# Design review: a minibinder against a Bacteroidales DUF4890 protein

## The starting design

The starting design was a helical minibinder of 94 residues, modelled against a DUF4890 domain-containing protein from Bacteroidales, possibly just one domain of it. All structures and effects described here came from computation, and none was measured experimentally.

Target sequence: MKKILLLLFILASSSATYAQTGDESLYYNNIEVYKDLQLSSAQAAQIKELKREVKKQFQAIGRDRIISGYEKGQRKRALALKHKSDIEKILTKKQVNVFENKYGKMSKNDGLKDIIGDTYEHKLDALEKRYEAEKDAIGDNDNLSKSEKKARLESLKDTYKSQKESLKRERKSAKNAFS

Starting binder: SRAVEEFLETLENAVFAMAAADPEDPEDLEASQRGAQYVVNTLERYGFERLARSMTRRELHQAEVLIEVIEPLAEFEDEELERVVRRARERLAE

Predicted complex (target, then binder):
Amino acid sequence: MKKILLLLFILASSSATYAQTGDESLYYNNIEVYKDLQLSSAQAAQIKELKREVKKQFQAIGRDRIISGYEKGQRKRALALKHKSDIEKILTKKQVNVFENKYGKMSKNDGLKDIIGDTYEHKLDALEKRYEAEKDAIGDNDNLSKSEKKARLESLKDTYKSQKESLKRERKSAKNAFS
Amino acid sequence: SRAVEEFLETLENAVFAMAAADPEDPEDLEASQRGAQYVVNTLERYGFERLARSMTRRELHQAEVLIEVIEPLAEFEDEELERVVRRARERLAE
Repeated sequence: MKKILLLLFILASSSATYAQTGDESLYYNNIEVYKDLQLSSAQAAQIKELKREVKKQFQAIGRDRIISGYEKGQRKRALALKHKSDIEKILTKKQVNVFENKYGKMSKNDGLKDIIGDTYEHKLDALEKRYEAEKDAIGDNDNLSKSEKKARLESLKDTYKSQKESLKRERKSAKNAFS
Repeated sequence: SRAVEEFLETLENAVFAMAAADPEDPEDLEASQRGAQYVVNTLERYGFERLARSMTRRELHQAEVLIEVIEPLAEFEDEELERVVRRARERLAE
């Protein structure tokens, strides 16, 4: 487990957008980019407005100083489920079926799966940034011969690839826990 | 059991509270951090180790995943979070 100080550093440097993308990881968050749905201009405009309004509602819940953290979570979860329902009222049954056939069936846990997915994307991004930093450190180390640099860089790359694949497997397993 | 269901619902609610926090709003971010402390207090109150003994393998895996999601979203005592995650993972390995 990483230390709390390390977590704060990661959040400050690379995952400052993490909480912000948390707002964007709601169910149907990226629906407008799926060209297969053939959203009408009216549907796209309605979805854009719904997303704008739900963001404001999440902020209002978060800023409420009277309700407990537990109640904030309950209200945010209820709001996410309502947002899913509101999007589905805009979509036709055919569009919902196209989405389900291509991207999987919708469930009440899909908001959690999107959040899980975003968490692992941030973990993968952090892994890549560490790899790039270690790669540069080896290349910049004037105390290493060219042969020593090559050996260390190959070992680093192999380790990175293994860790990357492990995180991808973890992501799949984590999402499946809520399927 | 009902206690396990309430515990998992508490973790799920904490995930939504923190994941939907706006980092550009200091008040919302501060409230999200307090939500994380609420999760820590809830884990202590329910006695997660005791609850874990009554969880199915799937429920233990769900709890571990939710805690993994919460960790990067919030400030926690490292030792408490490490202990909880380690216990959950150990039970999944059984």

The binder's first helix laid Phe16 against target Arg77, Gly111, Leu112 and Ile115, while Glu12 formed a salt bridge with that arginine. The following loop and second helix offered acidic side chains to target Arg63 and Arg65. The fourth helix rested on target Ile116 and the stretch from Ser173 to Ser179.

Each round mutated the best design so far, the incumbent, and was compared with it.

## Round 1: A17G + L73R

Binder Ala17 made a backbone hydrogen bond to target Lys76, and Leu73 rested on target Tyr18. With both replaced, predicted affinity increased, and this design became the incumbent. Gly17 only grazed target Gly69 and Gly73, while Arg73 found no stable partner. These contacts did not explain the gain.

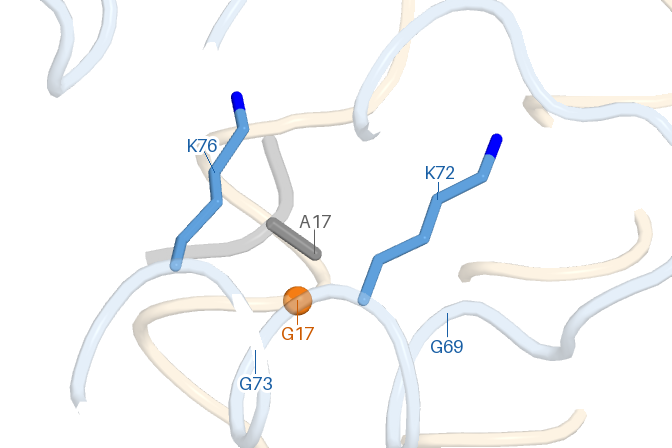
A17G near target Gly69, Lys72, Gly73 and Lys76, with the old side chain gray, the new one orange and target residues blue. These views use one predicted model apiece and draw its polar contacts as dashes; the discussion ignores those that don't recur across predictions.

## Round 2: S54G + P72A

Neither Ser54 nor Pro72 of the binder touched the target consistently. The variant was predicted to bind better, and both mutations were kept. Gly54 remained out of contact, and Ala72 brushed target Tyr18, Thr119 and Lys123. Binder His61 and Arg73 gained hydrogen bonds to target Ser173 and Thr119, respectively. Removing a proline may have let the fourth helix settle, though its effect was not isolated.

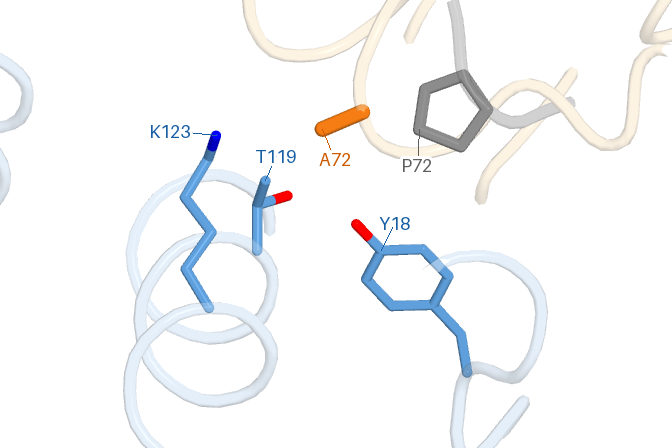
P72A beside target Tyr18, Thr119 and Lys123, with the old binder superimposed on the new pose.

## Round 3: T10I + A20M

Binder Thr10 lay against target Tyr70, and Ala20 against target Asp23 and Lys76. Predicted affinity rose, making this the new incumbent. Ile10 stayed on the tyrosine, while Met20 reached target Leu26, Phe58 and Lys76, with a backbone hydrogen bond to the lysine. Either larger hydrophobic side chain could have helped by burying more nonpolar surface.

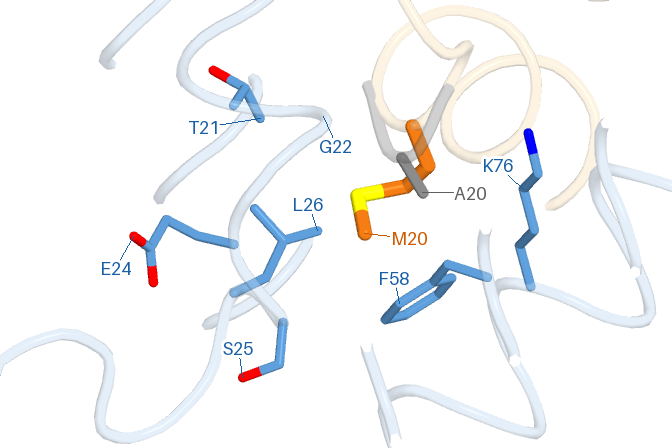
A20M among target Glu24, Ser25, Leu26, Phe58 and Lys76.

## Round 4: F16K + E75N

Binder Phe16 nestled among target Leu26, Arg77, Gly111, Leu112 and Ile115, and Glu75 touched target Leu11. The variant was predicted to bind far worse and was dropped. Lys16 retained the leucine contacts and hydrogen-bonded to the backbone of target Lys108, but Asn75 lost touch. The pose shifted, breaking binder Glu12's salt bridge. A positive charge probably suited this largely hydrophobic site beside an arginine poorly.

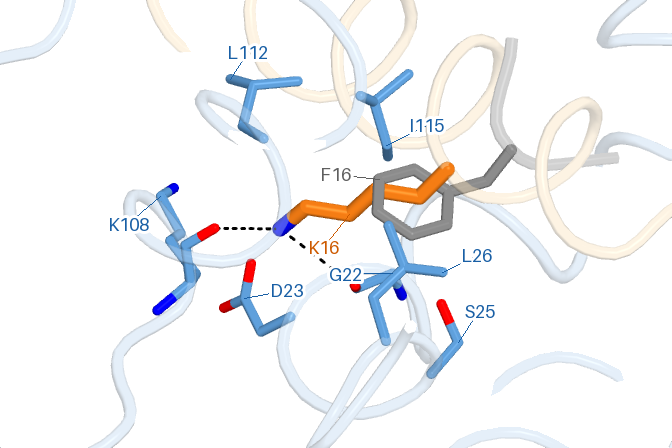
F16K near target Leu26, Lys108, Leu112 and Ile115, with the old binder superimposed on the new pose.

## Round 5: V69P + R73Y

Binder Val69 lightly touched target Ile115, Ile116 and Thr119. Arg73 by now contacted target Tyr18, hydrogen-bonded to Thr119 and the Ile115 backbone, and formed a salt bridge with Asp118. Predicted affinity fell sharply, so the incumbent stood. Pro69 made no lasting contact, and Tyr73 kept only target Tyr18 and Thr119. Both the lost charge pair and a proline disrupting the helix were plausible causes.

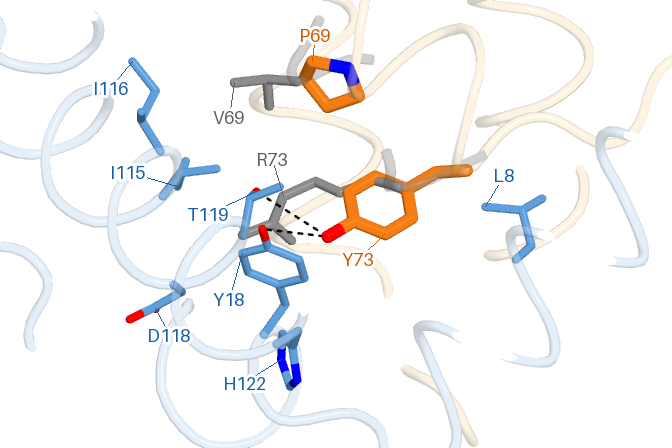
V69P + R73Y near target Tyr18, Ile115, Ile116, Asp118 and Thr119.

## Round 6: N13D + S32A

Binder Asn13 sat against target Tyr70 and Gln74, hydrogen-bonding to the tyrosine, while Ser32 skimmed target Gly69. This pair was rejected after a large decrease in predicted affinity. The binder adopted a different pose, with Asp13 on target Leu11 and Tyr18 and Ala32 just reaching target Phe9. These contacts reflected the relocation without revealing which mutation caused it.

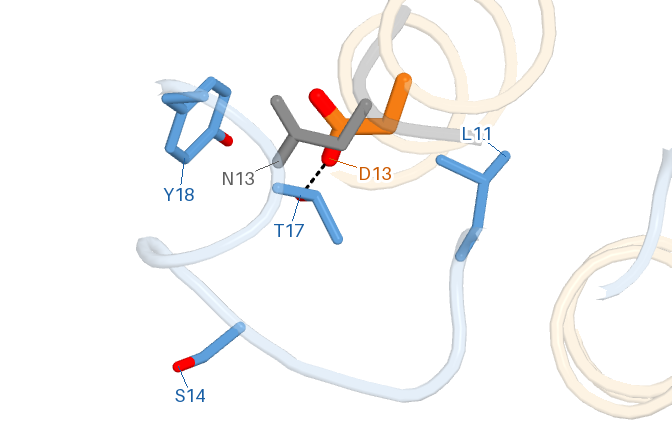
N13D near target Leu11, Ser14, Thr17 and Tyr18, with the old binder superimposed on the new pose.

## Round 7: E9A + A19R

Binder Glu9 made glancing contact with target Arg77, and Ala19 leaned on target Ile115. The design was predicted to bind worse and was set aside. Ala9 lost contact, while Arg19 kept the isoleucine and added a salt bridge to target Asp114. However, the pose shifted, costing binder Asn13 its hydrogen bond and Asp25 its salt bridge to target Arg65. The new charge pair apparently could not offset those losses.

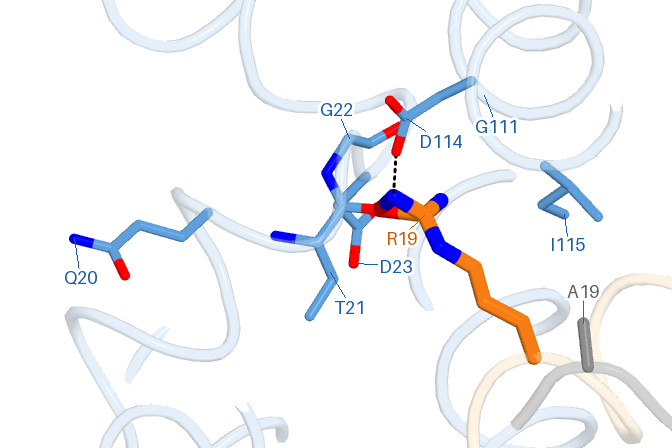
A19R near target Gly111, Asp114 and Ile115, with the old binder superimposed on the new pose.

## Round 8: E12F + N13L

Binder Glu12 lay on target Arg77 and Leu112, pairing with the arginine's charge, and Asn13 engaged target Tyr70 and Gln74. Predicted affinity decreased steeply, and neither mutation was kept. Phe12 and Leu13 touched much the same residues, but without the salt bridge or hydrogen bond. The pose moved, pulling binder Phe16 off target Gly111, Leu112 and Ile115. The polar pair may have helped hold that ring in position.

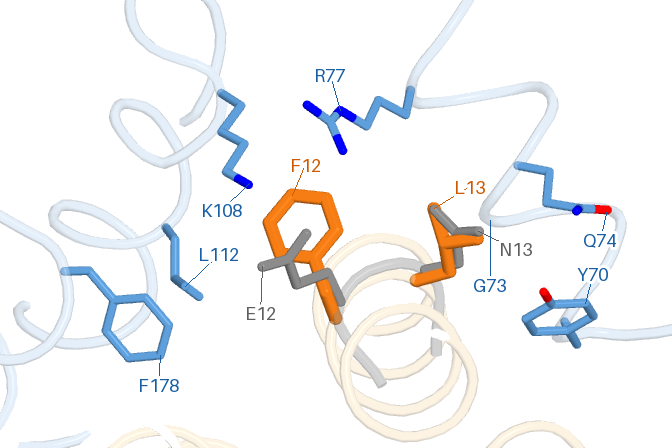
E12F + N13L near target Tyr70, Gln74, Arg77 and Leu112.

## Round 9: F16Y + V69A

Binder Phe16 occupied its site between target Arg77 and Leu112, and Val69 grazed target Ile115, Ile116 and Thr119. Predicted affinity was essentially unchanged, leaving the incumbent in place. Tyr16 preserved the ring's contacts, added target Lys76 and Ala80, and hydrogen-bonded to the Leu112 backbone. Ala69 only brushed Thr119. Either both mutations were tolerated or their effects cancelled.

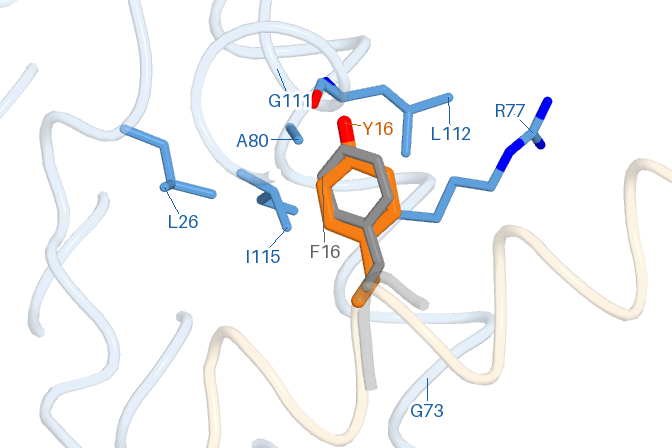
F16Y among target Leu26, Arg77, Ala80, Gly111, Leu112 and Ile115.

## Round 10: R73T + A74Y

Binder Arg73 engaged target Tyr18, Ile115, Asp118 and Thr119, whereas Ala74 scarcely reached target Leu11. The variant, predicted to bind worse, was discarded. Thr73 had no consistent contact, and Tyr74 merely skimmed target Leu7. As in round 5, the Asp118 salt bridge disappeared, suggesting that arginine's length and charge mattered here.

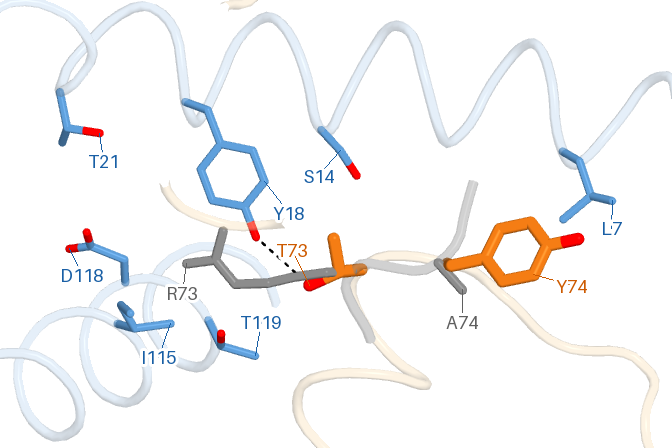
R73T + A74Y near target Leu7, Tyr18, Ile115, Asp118 and Thr119.

## Round 11: M18S + E82Q

Binder Met18 and Glu82 both lacked stable target contacts. Predicted affinity increased, and the pair was carried forward. Ser18 just touched target Lys76, while Gln82 stayed clear. Backbone hydrogen bonding to that lysine passed from binder Met20 to Gly17 and Ala19, and Val15 gained contact with target Leu112. The benefit may have been indirect, through reseating the end of the first helix.

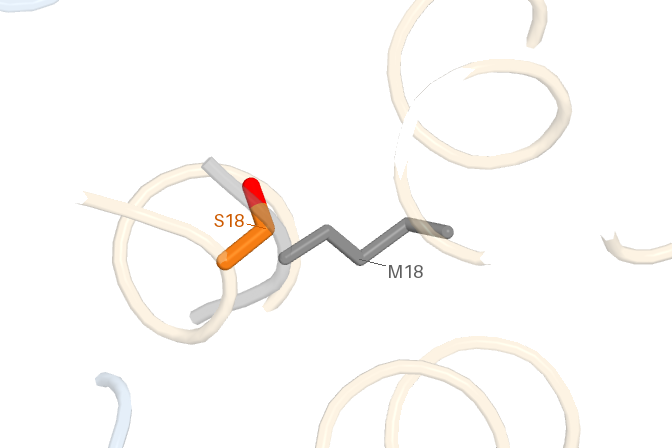
M18S, with no target residue close enough to be drawn.

## Round 12: N13D + F16Y

Binder Asn13 rested on target Tyr70 and Gln74, and Phe16 on target Arg77, Ala80, Gly111, Leu112 and Ile115. The variant was predicted to bind about as well as the incumbent, which was retained. Asp13 hydrogen-bonded to Tyr70 and formed a salt bridge with Arg77, while Tyr16 filled roughly the same site as before. Aspartate could therefore fit here, so the collapse in round 6 probably depended on S32A or the surrounding sequence.

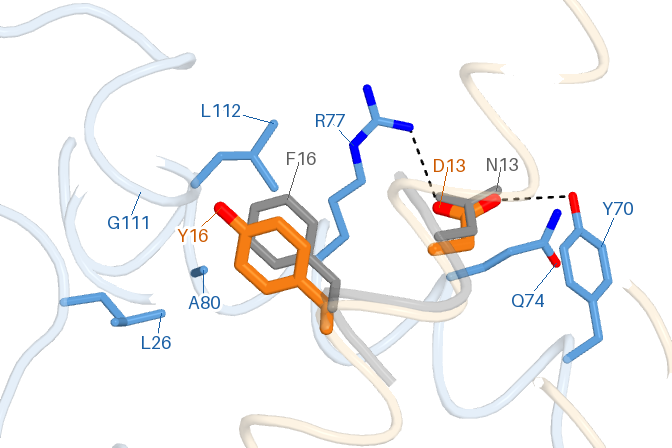
N13D + F16Y near target Tyr70, Gln74, Arg77, Ala80 and Leu112.

## Round 13: N13Q + E27N

Binder Asn13 touched target Tyr70 and Gln74, and Glu27 formed salt bridges with target Arg65 and Lys72. A large drop in predicted affinity ruled this design out. Gln13 kept the same neighbours, but Asn27 offered only packing and a hydrogen bond to Arg65. The pose shifted, and binder Gly17 and Ala19 lost their bonds to target Lys76. Neutralizing an acid that faced basic residues seemed the likelier cause.

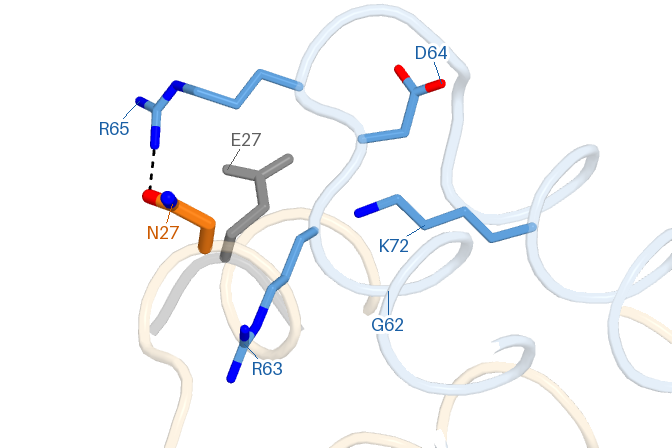
E27N near target Arg63, Arg65 and Lys72.

## Round 14: M20E + E27W

Binder Met20 lay against target Glu24, Ser25, Lys55 and Phe58, while Glu27 bridged target Arg65 and Lys72. The variant was predicted to bind much worse and was not adopted. In a shifted pose, Glu20 only grazed target Gln20, Thr21, Gly22 and Lys76, and Trp27 had no steady partner. Losing both hydrophobic packing and salt bridges probably unseated this region.

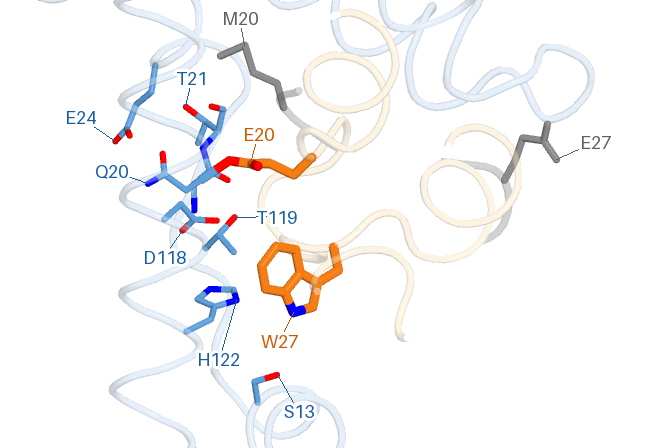
M20E + E27W, with target Gln20, Thr21, Glu24, Asp118 and Thr119 drawn.

## Round 15: R58K + R91L

Binder Arg58 hydrogen-bonded to the backbone of target Ala177 and Ser179, while Arg91 had no regular contact. Predicted affinity decreased, and the incumbent remained. Lys58 hardly reached those residues, and Leu91 stayed out of contact. Lysine kept the charge but lacked arginine's broad hydrogen-bonding head, which may explain the loss.

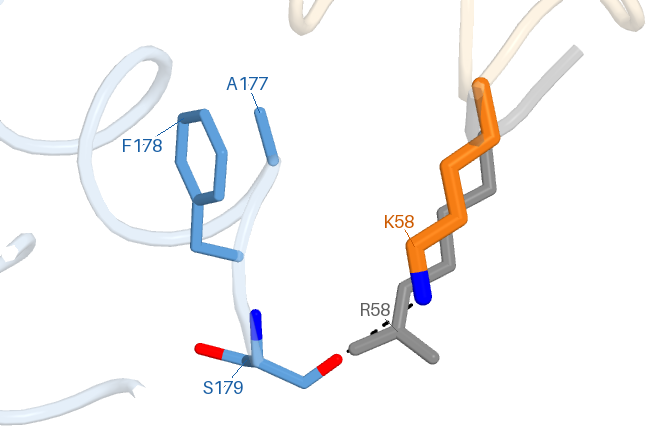
R58K beside target Ala177, Phe178 and Ser179.

## The final design

The best design came from round 11 and carried T10I + A17G + M18S + A20M + S54G + P72A + L73R + E82Q. It was predicted to bind far better than the starting design, with a confidently modelled interface.

Final binder: SRAVEEFLEILENAVFGSAMADPEDPEDLEASQRGAQYVVNTLERYGFERLARGMTRRELHQAEVLIEVIEARAEFEDEELQRVVRRARERLAE

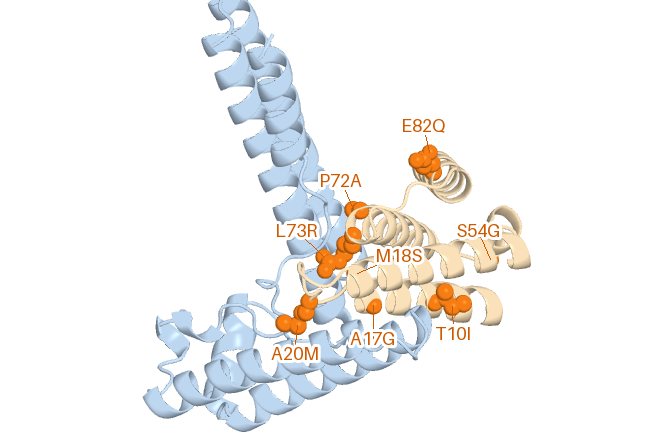
The final complex, with the target pale blue, the binder pale orange and side chains differing from the start as orange spheres.

## What this target wants from a binder

Because mutations came in pairs, single-position preferences remained inferences. The predictions favored an aromatic ring at binder position 16, against target Arg77, Leu112 and Ile115, with phenylalanine and tyrosine performing similarly. They also favored hydrophobic side chains at binder position 10, on target Tyr70, and position 20, near target Phe58. Binder Val65 and Leu66 covered target Phe178 but were never varied.

Around this packing, the predictions favored acids at binder positions 12, facing target Arg77, and 27, facing target Arg65 and Lys72. Position 13 suited asparagine or, in one context, aspartate. Arginine was preferred at binder position 58, for the target's terminal backbone, and at 73, for target Asp118 and Thr119.

The predictions argued against charges at binder positions 16 and 20, a bulky base at 19, proline in the fourth helix, and giving up the established salt bridges. New contacts did not pay off when the binder slid from its pose.